# An antibody Fv against a pyridoxamine 5'-phosphate oxidase domain protein

Our starting design is an antibody Fv set against a pyridoxamine 5'-phosphate oxidase N-terminal domain-containing protein from Lactobacillaceae. All the structures and binding outcomes here come from computation, and none has been measured.

Target sequence: MAKLLENNTLNELQTQVFNEAMTYVATVDEQGNPQLAPKGSLKVLDDKHLIFIEYSYGHTYENIKANGKVAASAWGLESKKAFRVEGKATLQKDTDFANEYLAGTGRENDVVTIIEIERIYALN

Starting design: VH: EVQLVESGAEVKKPGSSVKVSCKASGDSFRVPVISWVRQAPGQGLEWMGGIIRRLGLANYAQKFQGRVTITADESTSTAYMELSSLRSEDTAVYYCARIRFQFRGGGHWQYSLDVWGQGTTVTVSS VL: QSALTQPASVSGSLGQSVTISCTGSSSLIGPYNYVSWYQQHPGKAPNLMIYDTNRASGVSNRFSGSKSGNTASLTISGLQAEDEADYYCSSGLSVLYIVFGGGTKLTVL

Modelled complex:
Amino acid sequence: MAKLLENNTLNELQTQVFNEAMTYVATVDEQGNPQLAPKGSLKVLDDKHLIFIEYSYGHTYENIKANGKVAASAWGLESKKAFRVEGKATLQKDTDFANEYLAGTGRENDVVTIIEIERIYALN
Amino acid sequence: EVQLVESGAEVKKPGSSVKVSCKASGDSFRVPVISWVRQAPGQGLEWMGGIIRRLGLANYAQKFQGRVTITADESTSTAYMELSSLRSEDTAVYYCARIRFQFRGGGHWQYSLDVWGQGTTVTVSS
Amino acid sequence: QSALTQPASVSGSLGQSVTISCTGSSSLIGPYNYVSWYQQHPGKAPNLMIYDTNRASGVSNRFSGSKSGNTASLTISGLQAEDEADYYCSSGLSVLYIVFGGGTKLTVL
């Protein structure tokens, strides 16, 4: 049963889970059509934000560009703990931060997506 | 070629606040993330928090949560650290430093502090 | 009470080698969690010396970093008088969550 946590900041276990697990990102278009995609580059930026590199430019990218609404979920195989965050995403291209983050990745011309965490759910 | 220049030394009374500045200069547009680290006399380095300057995204060590505020002014390429409710144990040198990201492959990054300010001495005396 | 543990002091004679250890949890030191090393002379700001196993720009090849399990090590060979300083390890759980070790005073005899 999903449980809304009392704060919107990641603890150490949650940080480890999002850093190690395959994470899926849910988005929605203007008509309410959902999209779910794996974002293998998703990592914790800090205890209030997640970050991933956008290089496919599919519906997830277009939906974020249009409205910024996202959810992300991960399941830690070692811990057996699963979490979902809900929040708002923004896109960074050719900013000083994005250039520093992408240097050496082979994705230097791509987009950095930052998710501001608004809510955290424990899923088990 | 990137330099971080901090504001001058401060002497403060207990219960007051201090605000230290850190200006990025040289080719300063390569300073997207700044960290604040303090060092009390004879003690080790202590991470206080940091900021992604252009995004205004700040995070703080739990020890300082509620007393520290880190901000940035992009028009002057300056970050600020404000510590409130000062006590004598807050007497320290306060450093700002640039965080660099080193991609290690496989979706993993290393973080290091490769450019440091000269330090700002804050003395809290009763 | 740092989550990264360093010896309080180490010493070595001129021309010899010393190793400074840094031990932490697997979330701080492991296959995908990397340690940086800083040198600090009295009255000066810290300087980045090593990030994981790479030397920072301008750092002598007498300095090397290594990692085994949950322990990172800084090795300084051919000790010189100017190597006498405090040395700190650091690691990050995320970009805005950095941890420092307690520091090690190196004395050159």

Numbering runs sequentially along each chain, not by an antibody scheme. H: marks the heavy chain, L: the light chain, and target residues have no prefix.

The heavy-chain loops gather around the target helix bearing D96, F97, E100 and Y101, with CDR-H3 reaching on to G104 and T105. CDR-H2 and CDR-L3 share the strand containing L45 and D46, while CDR-L1 hydrogen-bonds to E12. Each mutant is made from, and compared with, the best design so far, which we call the template.

## The heavy-chain loops

We begin in CDR-H2 with H:A58K/H:N59R, and predicted affinity decreases. H:N59 rests against D46, whereas the arginine forms a salt bridge with D47, and H:58 remains peripheral. Elsewhere, H:L55 gains contact with F97, but H:F101 loses its backbone hydrogen bond to E100. A new salt bridge need not improve the whole interface.

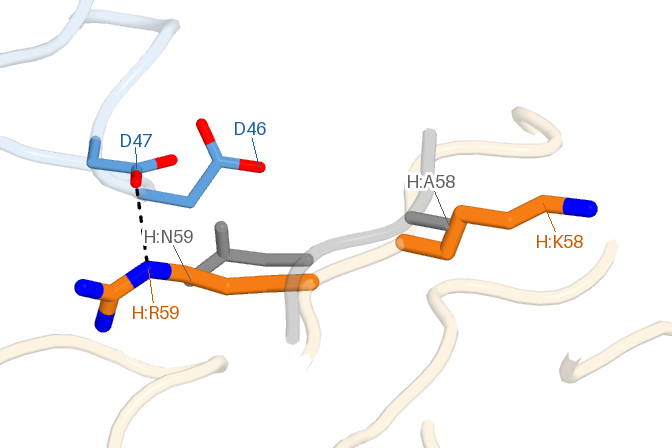
H:A58K/H:N59R near D46 and D47, with old side chains in gray, new ones in orange and target residues in blue. The close-ups each come from a single predicted structure, whose polar contacts are dashed; the text counts only contacts that most of the models share.

H:F29Y/H:N59L is predicted to bind far more weakly. In the template, H:F29 only grazes D96 and H:N59 lies against D46; the mutant cannot be placed reliably. Leucine may suit this acidic patch poorly, but we cannot separate the two mutations.

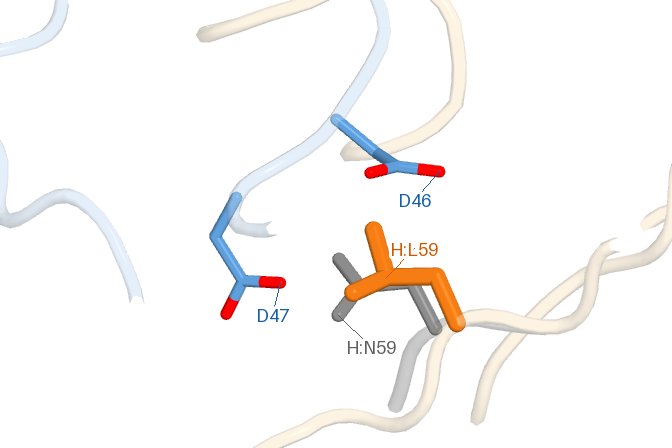
H:N59L beside D46 and D47.

With H:W109A, in CDR-H3, the modelled interaction gets much weaker. The tryptophan lies against I53, Y101 and T105 and hydrogen-bonds to the Y101 backbone. The mutant's position is uncertain, but a methyl group can supply neither that broad surface nor the ring's hydrogen-bond donor.

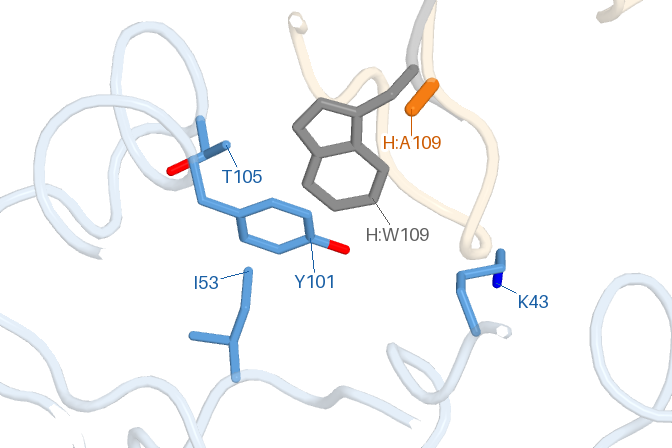
H:W109A laid onto the template's pose, with K43, I53, Y101 and T105.

Back in CDR-H2, H:I52P/H:L57I is predicted to diminish binding sharply. H:I52 normally covers the hydrophobic L45 and F97, and H:L57 meets H49. No dependable pose emerges. Proline may distort the loop, though the altered branching at H:57 could also contribute.

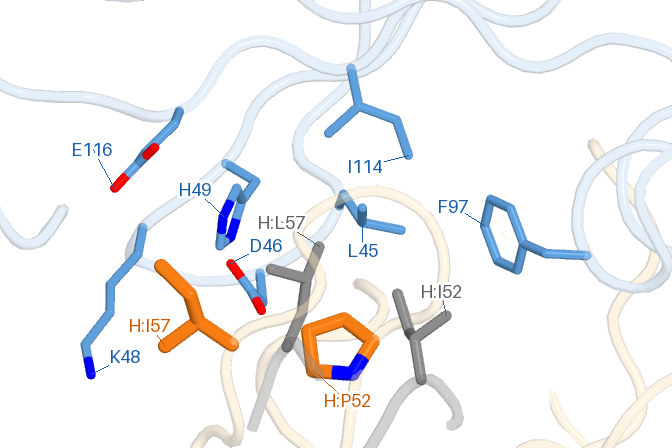
H:I52P/H:L57I overlaid on the template's pose, near L45, H49 and F97.

H:R54K leaves predicted affinity essentially unchanged. Lysine keeps both the contact and the salt bridge with D96, suggesting that either positive side chain serves. L:S94 gains contact with V44 and L:L96 a backbone hydrogen bond with L45, without a net benefit, so we keep the arginine.

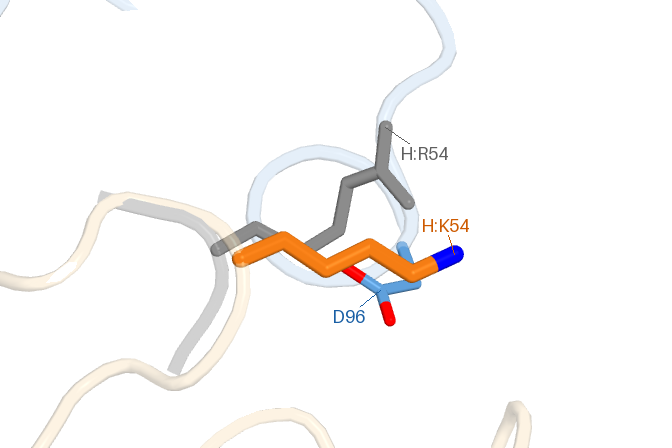
H:R54K next to D96.

For H:W109F, predicted affinity decreases. Phenylalanine is still aromatic, but offers less surface to I53, Y101 and T105, and its ring cannot hydrogen-bond to the Y101 backbone as tryptophan's does. With the pose uncertain, we cannot say which difference matters more.

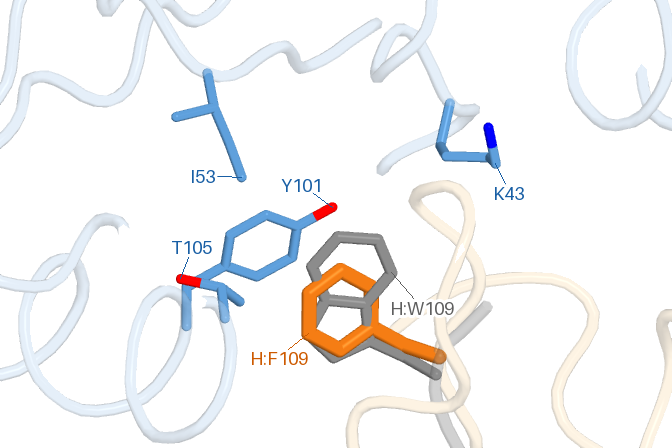
H:W109F among K43, I53, Y101 and T105.

In the same loop, H:F101K makes the modelled interaction far weaker. The phenylalanine leans on F97, E100 and Y101, with its backbone hydrogen-bonded to E100. Lysine could in principle pair with E100, yet the mutant has no trustworthy placement. A charge is probably unwelcome against those two rings.

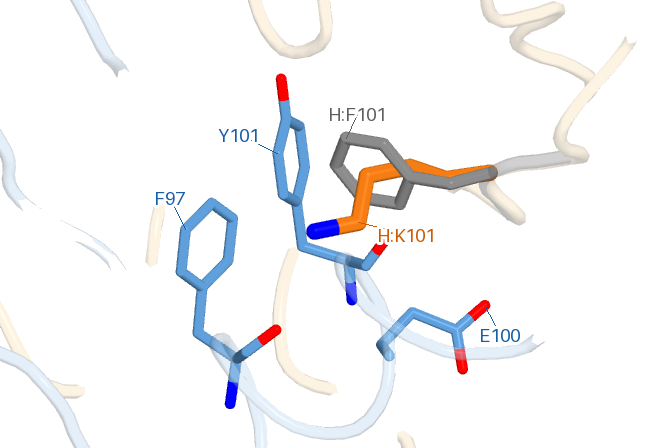
H:F101K superimposed on the template's pose, with F97, E100 and Y101.

H:F103L is predicted to bind more weakly. H:F103 lies over G104 and T105, where glycine leaves the target's backbone accessible. A flat ring plausibly fits there better than a branched side chain, although the leucine's contacts are uncertain.

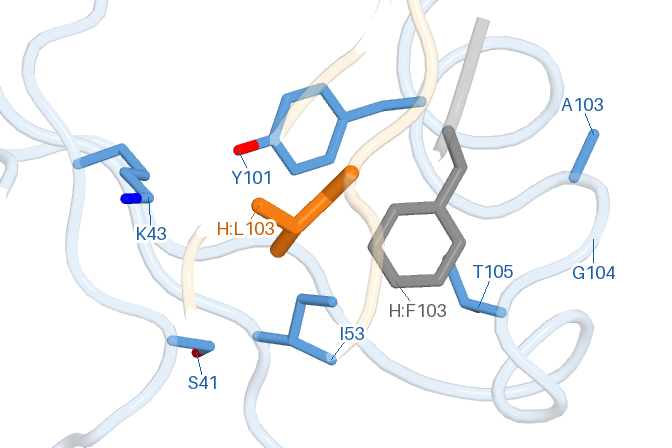
H:F103L with nearby target residues, including Y101, G104 and T105.

With H:F101P, predicted affinity decreases steeply, and the pose is again unresolved. Proline has less reach toward F97 and Y101, restricts the loop and lacks a backbone NH, which may compromise the hydrogen bond to E100.

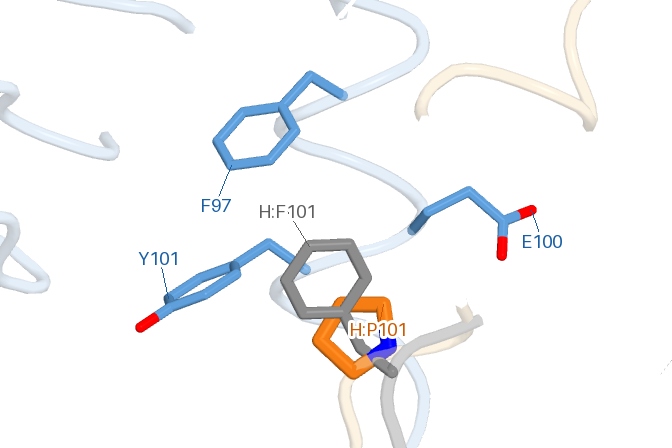
H:F101P beside F97, E100 and Y101.

## Around the L45 strand

H:L55Q/L:V95W changes both chains and is predicted to diminish binding greatly. H:L55 only skims Q92 and I114, while L:V95 sits against L45 and pairs with it backbone to backbone. Tryptophan might crowd that pairing, but we have neither a reliable structure nor a single mutant to check.

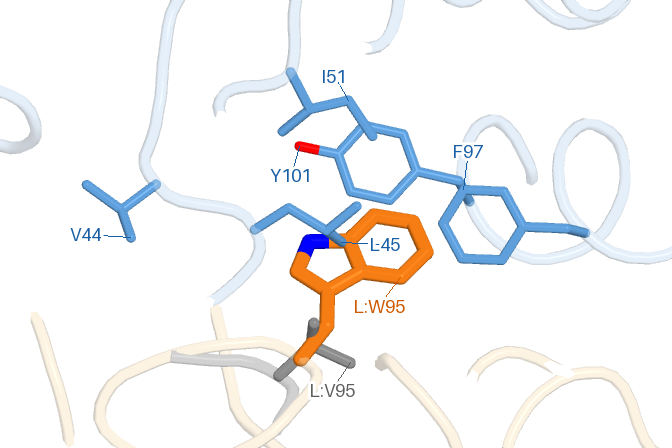
L:V95W laid onto the template's pose, near V44, L45, F97 and Y101.

Now take the flanking positions, L:S94E/L:L96V. The modelled interaction gets much weaker. L:S94 lightly brushes V44, L45 and D46, and L:L96 rests on D46. The mutant's arrangement is unclear: glutamate may be repelled by D46, or the shorter valine may lose contact.

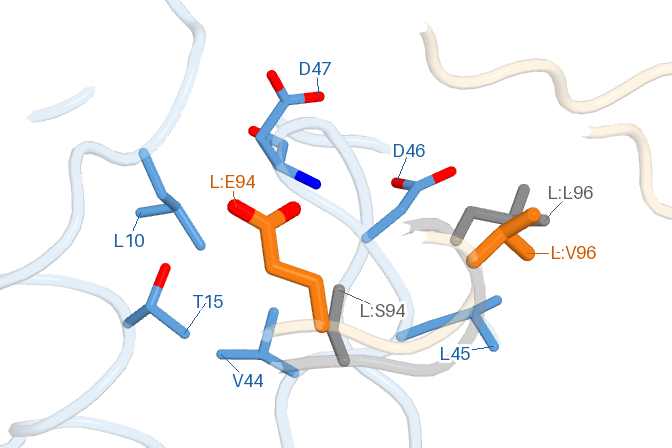
L:S94E/L:L96V overlaid on the template's pose, with V44, L45, D46 and D47.

H:N59K, on its own, is predicted to bind far more weakly. It replaces the asparagine lying against D46 and yields no credible pose, despite offering a positive charge to D46 and D47. Together with the arginine and leucine mutants, this suggests that a compact polar fit matters more here than opposite charge.

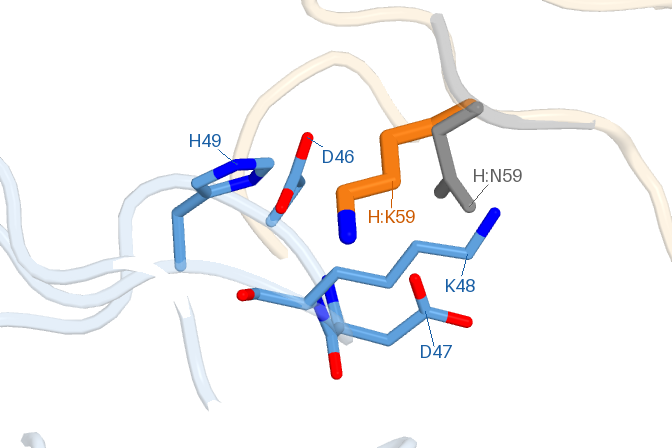
H:N59K superimposed on the template's pose, near D46, D47, K48 and H49.

## CDR-H3 and CDR-L3

H:G107N is predicted to boost binding. Glycine hardly reaches K43, whereas asparagine settles against S41 and K43 and hydrogen-bonds to the backbone of G40 and S41. Its amide appears to find polar partners that glycine leaves unused. This mutant replaces the starting design as the template.

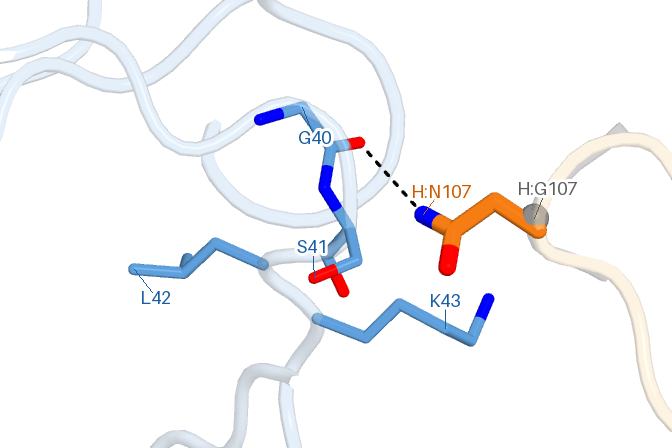
H:G107N alongside G40, S41, L42 and K43.

On that template, H:F103T greatly decreases predicted affinity. The ring covering G104 and T105 is gone, and the binder cannot be positioned with confidence. As with leucine, the likely problem is the loss of a broad, flat face.

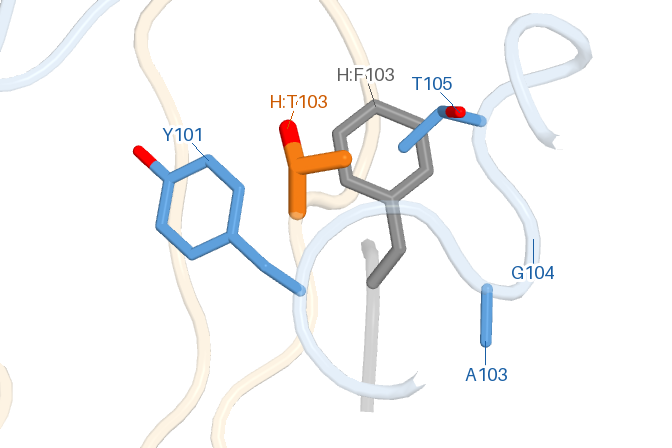
H:F103T near Y101, A103, G104 and T105.

With H:F101M, the modelled interaction gets much stronger. Methionine keeps the contacts with F97, E100 and Y101 and the backbone hydrogen bond to E100. Elsewhere, H:N107 gains a backbone hydrogen bond to K43, and L:V95 loses its packing against L45. These contacts do not explain so large a gain. Perhaps a flexible, uncharged side chain fits the helix better than a rigid ring, without lysine's charge or proline's constraint. We carry it forward.

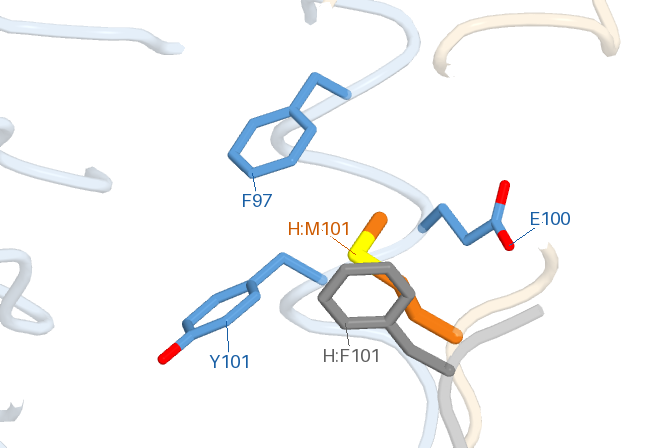
H:F101M against F97, E100 and Y101.

In CDR-L3, L:L93W/L:S94G increases predicted affinity. L:L93 has no steady contact, but tryptophan reaches the helix at E12 and T15, and its backbone hydrogen-bonds to N19. Glycine gives up the hydrogen bond that L:S94 makes to the L45 backbone in this template.

Further away, hydrogen bonds appear from H:N59 to D47, H:H108 to K43 and L:S25 to E12, while H:N107 loses its bond to the S41 backbone. Glycine may help the loop accommodate the large ring, but the credit belongs to the pair, and both enter the template.

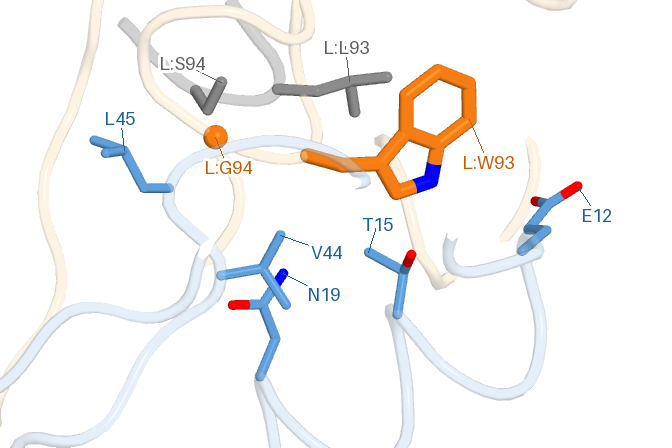
L:L93W/L:S94G with E12, T15, N19, V44 and L45.

H:M101F/L:W93L restores two starting residues and is predicted to bind more weakly. Phenylalanine still meets F97, E100 and Y101 but lacks the backbone hydrogen bond to E100. Leucine loses E12 while keeping T15 and the backbone bond to N19, so that bond does not require tryptophan. Either reversal may contribute, and the template stays.

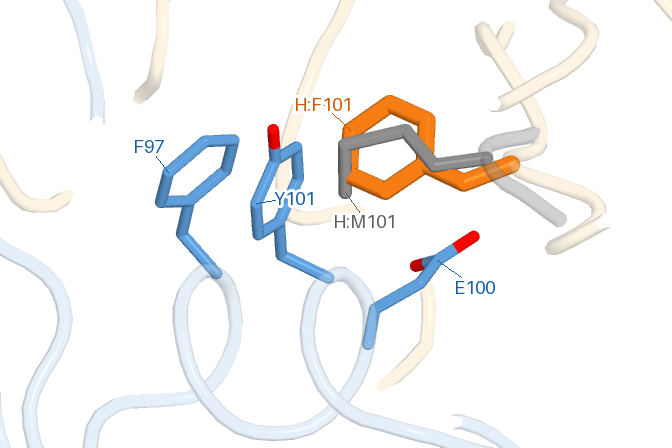
H:M101F beside F97, E100 and Y101.

## What this target wants from a binder

The best design overall carries H:F101M/H:G107N/L:L93W/L:S94G. Its interface is confidently modelled, and it is predicted to bind far more tightly than the start.

Final design: VH: EVQLVESGAEVKKPGSSVKVSCKASGDSFRVPVISWVRQAPGQGLEWMGGIIRRLGLANYAQKFQGRVTITADESTSTAYMELSSLRSEDTAVYYCARIRMQFRGGNHWQYSLDVWGQGTTVTVSS VL: QSALTQPASVSGSLGQSVTISCTGSSSLIGPYNYVSWYQQHPGKAPNLMIYDTNRASGVSNRFSGSKSGNTASLTISGLQAEDEADYYCSSGWGVLYIVFGGGTKLTVL

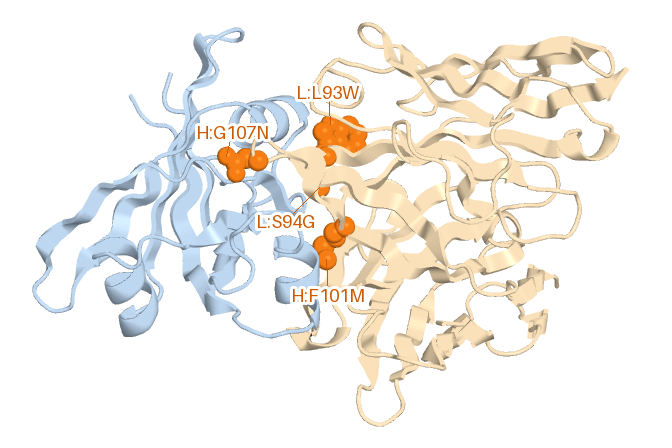
The whole final complex, with the target pale blue, the binder pale orange and side chains that differ from the start as orange spheres.

The predictions favor a hydrophobic core built from CDR-H3: methionine at H:101 against F97, E100 and Y101, phenylalanine at H:103 over G104 and T105, and tryptophan at H:109 against I53 and Y101. H:P32, H:V33 and H:I52 add further cover to F97.

Around that core, they favor compact amides at H:107, beside S41 and K43, and at H:59, beside D46 and D47. Arginine and lysine serve about equally at H:54, facing D96. In the light chain, they favor tryptophan at L:93 together with glycine at L:94, while L:V95 and L:L96 pair with the L45 backbone.

The changes to avoid, by these predictions, are smaller side chains at H:103 or H:109, lysine or proline at H:101, and a long positive side chain at H:59, however acidic its surroundings. Proline at H:52, glutamate at L:94 and tryptophan at L:95 also call for caution, though each appears only alongside another mutation.